# A nanobody interface on a small secreted protein from Xylariales

The surface that the nanobody covered on its target, a small secreted protein from Xylariales, comprised an exposed strand, the loops around it and a nearby helix. The sequence modelled may represent one domain of the protein. All structures and effects described here were computed from predicted interfaces rather than measured.

Target sequence: MQFSTTFNAIMALALGSNAASINARQEPMVASINTYNTAECSDLPQNGIELLSESVGKCGSYEWELLGVMPYIFESNCTFTVYSGADCSGTSTDVDSFICAESGESYKLTC

Starting nanobody: QVQLQESGGGLVQAGGSLRLSCAVSGSFGSIDRMGWYRQAPGKQREFVASITSDGSTKYRDSVKGRFTISRDNAKNTVYLQMNSLKPEDTAVYYCNAVIANPRYPGVAVAYWGQGTQVTVSS

Structure prediction before any mutation:
């Protein structure tokens, strides 16, 4: 139920225009991340994060306060990982699509 | 930061029209994509319409021909003209803006507004 609603909204964002981003980037989106003010992903998602192919293998960090993340990974050979510390340091946790996890301080998408 | 504010919602009779607006304010570069989504009570949030910076549009099939999305790039504002409204269009309408994160190549942020209620009575 709630998985379908969240996915439809994020999927529509990902598919709502020319292959993710129009400006200078014609790269396909590899994952879409819902972010939440709760660690349990119990509220409506806040701002989202769209990860294009250029972001693969690079450590990312959050630009706003959040406690939970829920990825939707479009490529089956890719893994979304959250890290307890900054710059992908500390304890890592691999998060499957549609699974809620505590956000940590940083994240990485690897393929 | 970036804030989105919807306006233009309200109560309207079936067959009537409403125009929603969503203004993006704050500190940001160019906006790659803007769109409208809606969520009715007890239902999942669903896509309504989107528009890219070059003017390309997409619509949910059930609103094609009745709804028109447009944007004013100078005002960083997206509009949704809703005509021939039906009770099934009753929902909270959310605007959204997708903006590339200049600090992280290949990363964009999808910002959401707080929503505006549209109620279509018979």
């Amino acid at each position: 139920m709630q998985f379908s609603t969240t996915f439809n909204a994020i999927m529509a964002l990902a598919l709502g225009s020319n292959a993710a981003s129009i400006n200078a980037r014609q790269e396909p989106m590899v994952a879409s991340i819902n972010t939440y003010n709760t660690a349990e992903c119990s509220d409506l998602p806040q701002n989202g994060i769209e990860l294009l192919s250029e972001s693969v293998g690079k450590c990312g960090s959050y630009e706003w306060e959040l406690l939970g993340v829920m990825p939707y990974i479009f490529e089956s050979n890719c893994t979304f990982t959250v890290y307890s510390g900054a710059d992908c340091s500390g304890t890592s946790t691999d998060v499957d699509s549609f699974i809620c996890a505590e956000s940590g301080e940083s994240y990485k998408l690897t393929c | 930061q970036v804030q989105l504010q919807e306006s233009g919602g309200g109560l309207v009779q079936a067959g009537g029209s409403l125009r929603l607006s969503c203004a993006v304010s704050g500190s940001f570069g160019s906006i790659d994509r803007m769109g409208w989504y809606r969520q009715a009570p007890g239902k999942q949030r669903e896509f309504v319409a989107s528009i890219t910076s070059d003017g390309s549009t997409k619509y949910r099939d059930s609103v094609k021909g009745r709804f028109t999305i447009s944007r004013d790039n100078a005002k960083n504002t997206v509009y949704l003209q809703m005509n021939s409204l039906k009770p099934e269009d009753t929902a909270v309408y959310y605007c959204n803006a997708v903006i590339a994160n200049p600090r992280y190549p290949g990363v964009a942020v999808a910002y959401w507004g707080q929503g505006t209620q549209v109620t279509v009575s018979s």

Residues are numbered sequentially along each chain, without an antibody numbering scheme. Initially, the binder's CDR3 lay along the target strand, forming backbone hydrogen bonds with G48, E50 and L52. Each step mutated the best binder so far, called the reference, and was compared with it.

## The strand and the neighbouring helix

The first step, A108R, replaced a CDR3 alanine whose backbone bonded to target E50. Incorporating A108R was predicted to boost affinity, and it entered the reference. The arginine kept that bond, packed against target E50 and L52, and formed a salt bridge with E50. Its long, positive side chain probably suited this pairing of an acid with a hydrophobic neighbour.

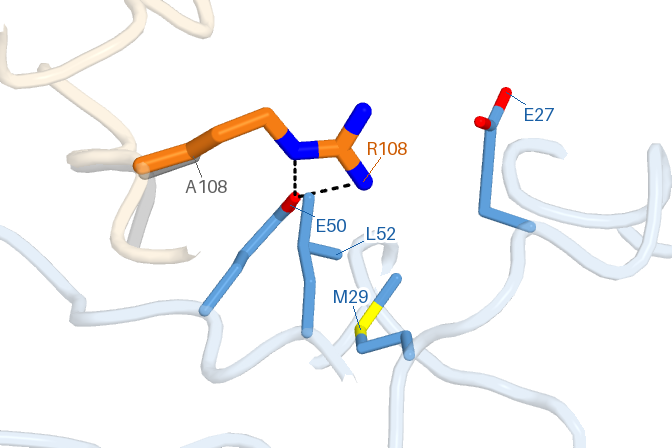
A108R near target E27, M29, E50 and L52, with the old side chain in gray, the new one in orange and target residues in blue. Only one of the repeated predictions is pictured each time, with dashes for its possible hydrogen bonds; the description keeps to bonds found in a majority of the models.

K58D/A100R changed a CDR2 lysine that grazed target S21 and R25 and a CDR3 alanine with no steady contact. With this pair, the modelled association improved, and both mutations were carried forward. In a shifted pose, D58 hydrogen-bonded to target S21 and formed a salt bridge with R25, while R100 paired with target E27. Better charge matching was the likely reason, although the two contributions were not separated.

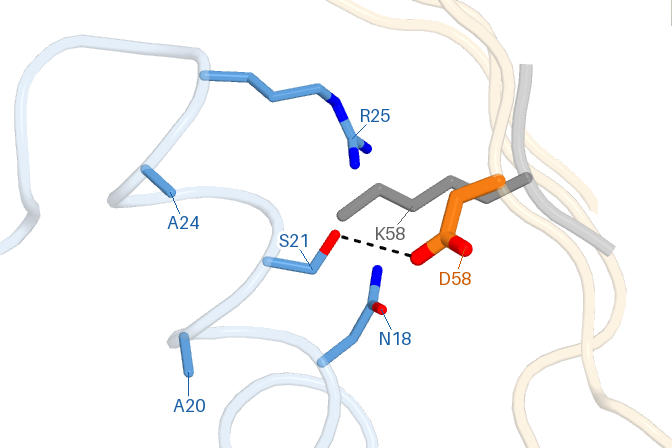
K58D beside target N18, S21 and R25.

R33F/G106S replaced a CDR1 arginine that contacted target I22, Q26 and E50, and a CDR3 glycine backbone-bonded to target L52. The pair was best regarded as a large downgrade to predicted binding. The pose moved, leaving F33 against target N18 without the salt bridge to E50, while S106 kept the backbone bond and met target E54 and S55. Either mutation could have been responsible.

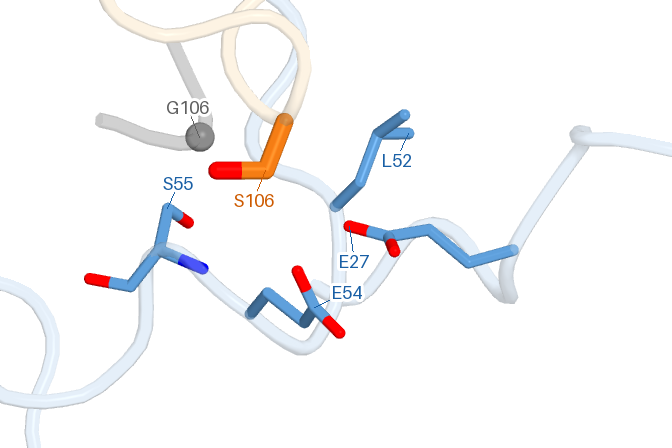
G106S with target L52, E54 and S55.

## CDR3 along the strand

A110R altered an alanine that rested on target G48 and bonded to its backbone. Under A110R, computed affinity held steady, and the reference was retained. The arginine added hydrogen bonds to target S32 and N34 and a salt bridge to E50, but contacts with target L15, I22 and Q26 disappeared elsewhere, perhaps cancelling the gain.

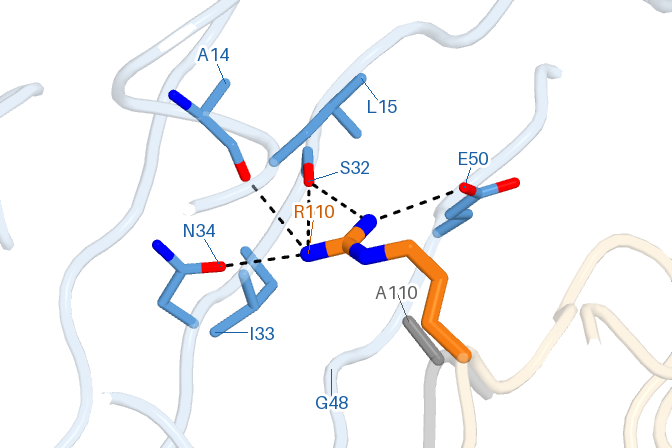
A110R among target S32, N34, G48 and E50.

R103H/A110Y changed the same alanine together with an arginine salt-bridged to target E63. This variant's predicted binding was weaker than that of the reference. Y110 hydrogen-bonded to target N34 and packed against G48 and E50, but H103 found no stable partner and the pose shifted. Histidine is shorter and mostly uncharged, so the missing salt bridge may have contributed.

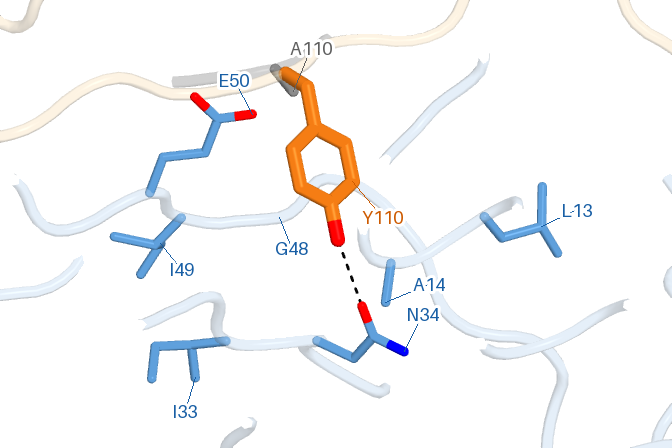
A110Y next to target N34, G48 and E50.

G106S was next made alone, at the glycine bonded to target L52. Incorporating it was predicted to reduce affinity sharply. No reliable pose emerged, so contacts could not explain the result, but serine alone was enough to cause a large loss. The loop may need a backbone conformation that glycine adopts most easily.

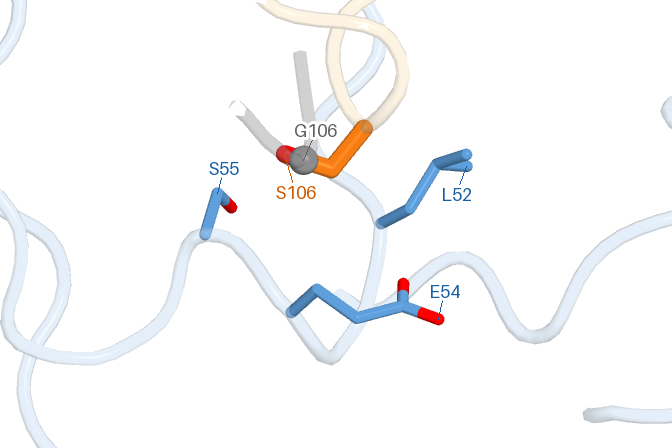
G106S in the vicinity of target L52, E54 and S55.

G106P/R108Q replaced that glycine and the arginine contacting target E27, E50 and L52. With both mutations, the modelled association deteriorated severely, and the binder could not be placed with confidence. Proline restricts the backbone and lacks an amide hydrogen, while glutamine cannot form a salt bridge; either could have mattered.

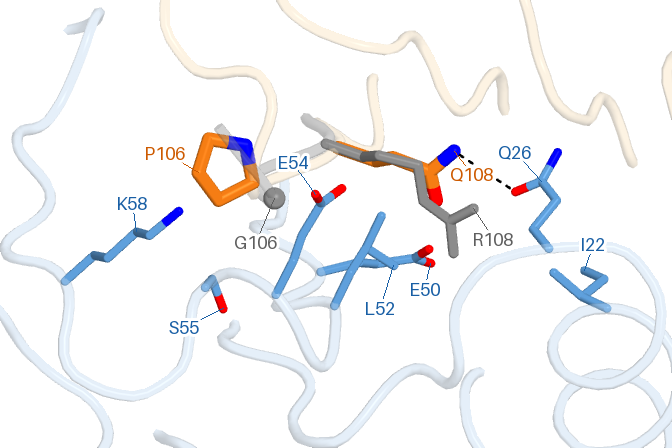
G106P/R108Q with target E50, L52, E54 and S55.

## CDR1, CDR2 and the CDR3 loop

D58Y exchanged the aspartate that bonded to target S21 and R25. It amounted to a neutral mutation for predicted binding and was not kept. The tyrosine lay against target I22 and R25, suggesting that aromatic packing could substitute for polar bonds on this helix.

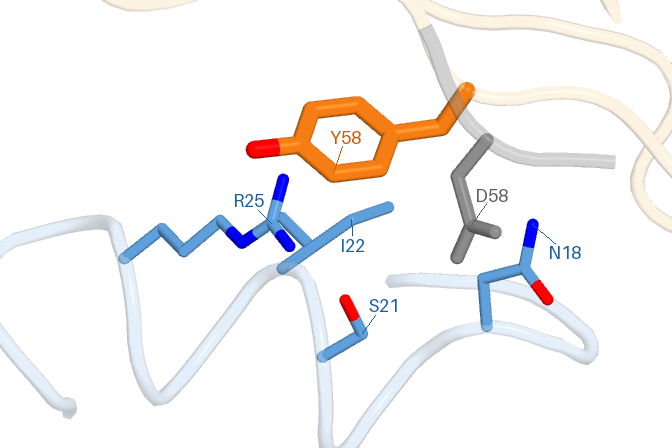
D58Y facing target S21, I22 and R25.

R33Y/N101S changed the arginine touching target I22, Q26 and E50 and an asparagine hydrogen-bonded to target E63. Under these mutations, expected affinity stayed level, and the reference stood. Y33 hydrogen-bonded to target E50 and S101 to E63. Some contacts with target S21 and Q26 were lost, but hydroxyl groups apparently served as adequate partners for both acids.

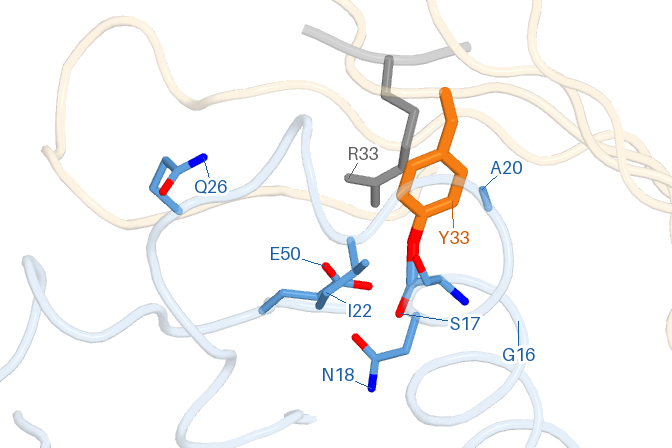
R33Y near target I22, Q26 and E50.

D32L/R108L replaced a CDR1 aspartate whose backbone bonded to target Q26, along with the arginine at target E27, E50 and L52. The variant was predicted to bind more weakly than the reference. In the altered pose, L32 had no lasting contact, and L108 retained its packing and backbone bond to target E50 but no salt bridge. Binder R100 also lost target E27. Hydrophobic packing seemingly could not replace this polar network.

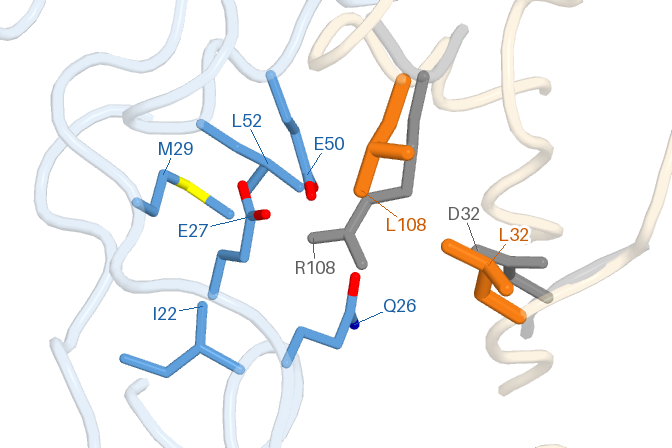
D32L/R108L with target Q26, E27, E50 and L52.

D32E/P105S lengthened the same aspartate and replaced a CDR3 proline that only brushed target E54, S55 and K58. Incorporating the pair was predicted to raise affinity, and it became part of the reference. E32 preserved the backbone bond to target Q26, S105 packed against target E54, and binder R33 gained packing on Q26. A more pliable loop may have settled closer, but neither mutation was tested alone.

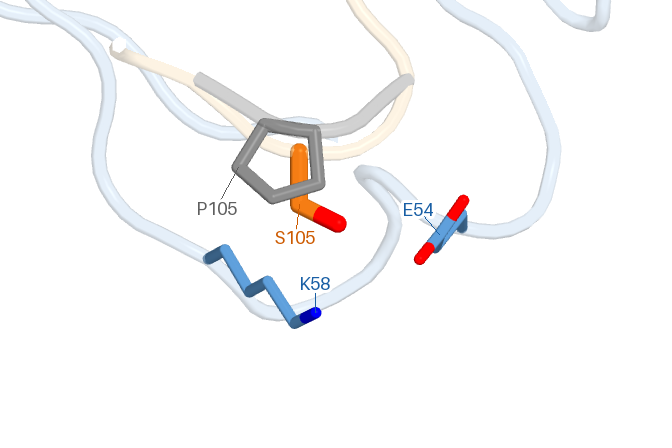
P105S beside target E54 and K58.

## The strand and its margins

Y111F removed the hydroxyl from a tyrosine in marginal contact with target N47. With Y111F, the modelled association appeared to hold, and the reference was unchanged. The phenylalanine packed against N47, and the hydroxyl had probably contributed little.

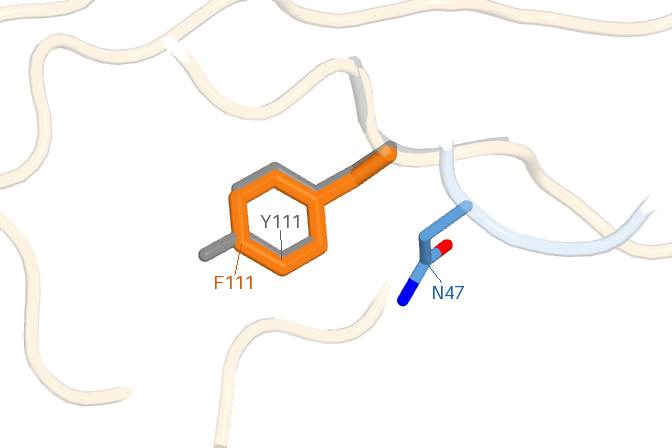
Y111F next to target N47.

D58E/R100S altered the aspartate bonded to target S21 and R25 and the arginine paired with target E27. The combination represented a downgrade to predicted binding. The pose changed, neither new residue held a steady contact, and CDR1 contacts with target I22 and Q26 were lost. Serine could not supply the positive charge, and glutamate may have fitted the helix less well despite conserving the negative one.

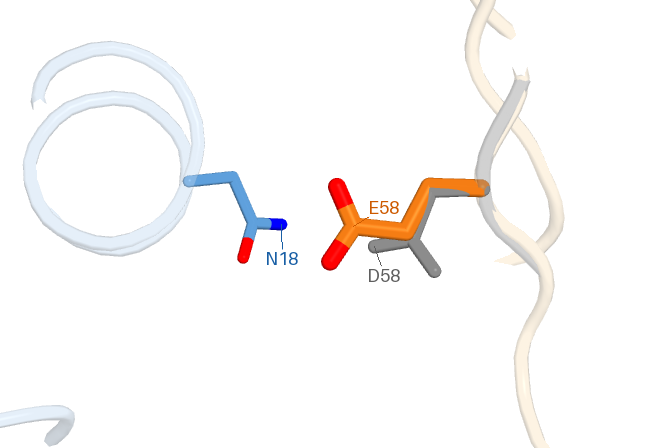
D58E near target N18, with the old binder laid onto the new pose.

R100L/V109Q again changed the partner of target E27, together with a valine packed against target W64. Under this pair, computed affinity went down. Q109 lay against target E63 and W64, but L100 made no consistent contact, and the repositioned CDR1 lost interactions with target I22 and Q26. The missing E27 salt bridge, shared with the preceding step, was a plausible cause.

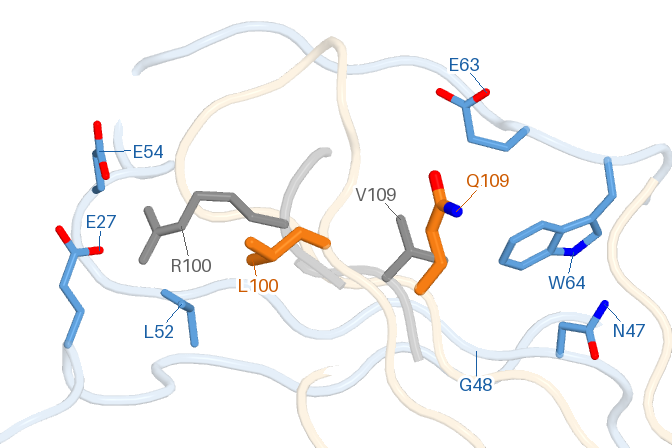
R100L/V109Q with target E27, E63 and W64.

G106V/A110Y replaced the glycine and alanine backbone-bonded to target L52 and G48, respectively. Binding of this variant was predicted to be weaker than that of the reference. Both bonds survived, V106 met target E54 and S55, and Y110 packed along target N47 to E50 and hydrogen-bonded to I33 and N34. However, binder Y104 lost target G60 and S61. Removing glycine may have distorted the loop, although a cost from the tyrosine could not be excluded.

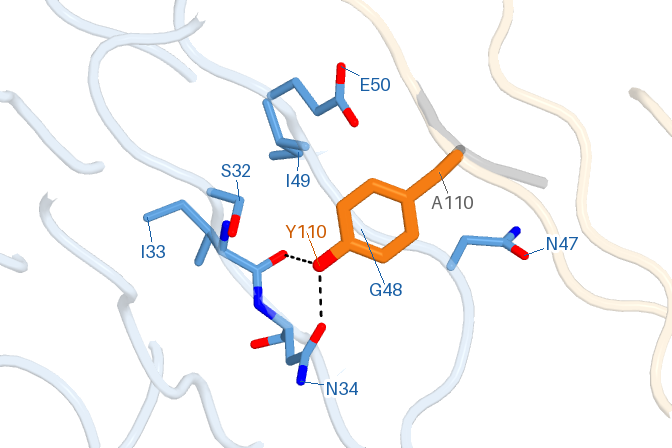
A110Y among target I33, N34, N47, G48 and E50.

V98P/V107A changed one valine that lightly touched target E50 and another that rested on target L51. Incorporating both was predicted to reduce affinity greatly. P98 packed against E50 and A107 still reached L51, while contacts with target N18 and Q26 were lost. Proline may have disturbed the base of CDR3, or alanine may have buried too little of the leucine.

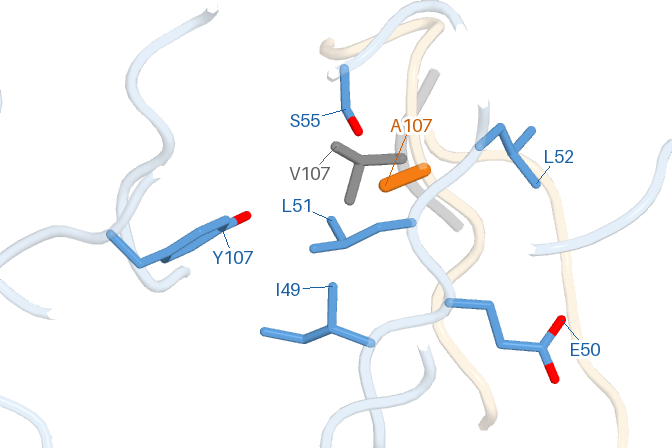
V107A with target I49, L51 and L52.

R108E reversed the charge of the arginine contacting target E27, E50 and L52. With R108E, the modelled association deteriorated markedly. The glutamate kept the backbone bond and hydrogen-bonded to target Q26, but placed its negative charge close to E50, and the pose shifted. Repulsion in place of a salt bridge was the likely explanation.

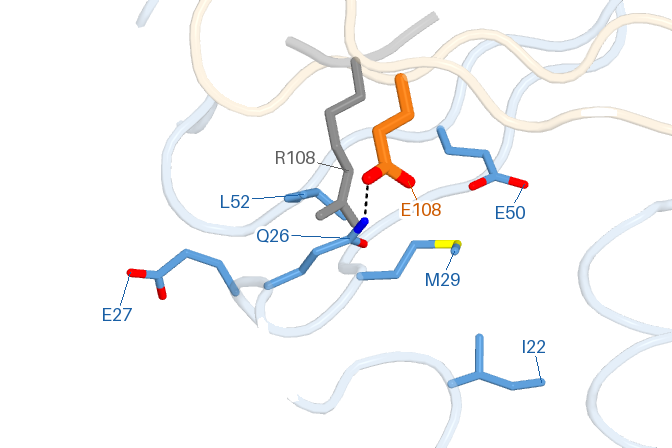
R108E near target Q26, E27, E50 and L52.

S56Q enlarged a CDR2 serine that just reached target R25. It could be regarded as neutral for predicted binding and was not adopted. The glutamine's contact was equally slight, suggesting a peripheral position.

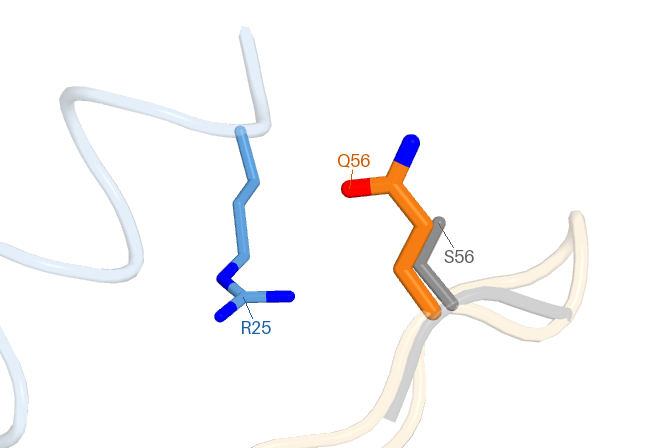
S56Q beside target R25.

## The resulting interface

The best design overall combined A108R, K58D/A100R and D32E/P105S. It had a confidently modelled interface and was predicted to bind far better than the starting nanobody.

Final nanobody: QVQLQESGGGLVQAGGSLRLSCAVSGSFGSIERMGWYRQAPGKQREFVASITSDGSTDYRDSVKGRFTISRDNAKNTVYLQMNSLKPEDTAVYYCNAVIRNPRYSGVRVAYWGQGTQVTVSS

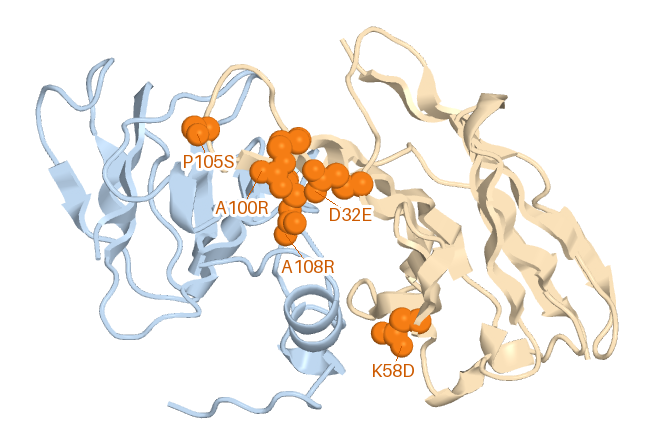
The whole final complex, with the target in pale blue, the binder in pale orange and side chains that differ from the start as orange spheres.

The predictions favored a CDR3 whose backbone at positions 106, 108 and 110 paired with target L52, E50 and G48, with valines 107 and 109 covering target L51 and W64. The clearest preferences, each supported by single mutations, were glycine at binder position 106 and arginine at 108, facing target E50. Arginines at 100 and 103 also appeared to suit target E27 and E63, although they were only changed alongside other residues.

Towards the helix, the models accepted aspartate or tyrosine at binder position 58, against target R25, and arginine or tyrosine at 33, where either could bond to target E50. Glutamate at 32 and serine at 105 were favored as a pair. Positions 56 and 111 tolerated the replacements tried, and extra contacts from larger residues at 110 brought no predicted gain. The predictions argued against replacing binder G106, combining V98P with V107A, giving up the salt bridges to target E27 and E63, or placing a negative charge at 108 beside target E50.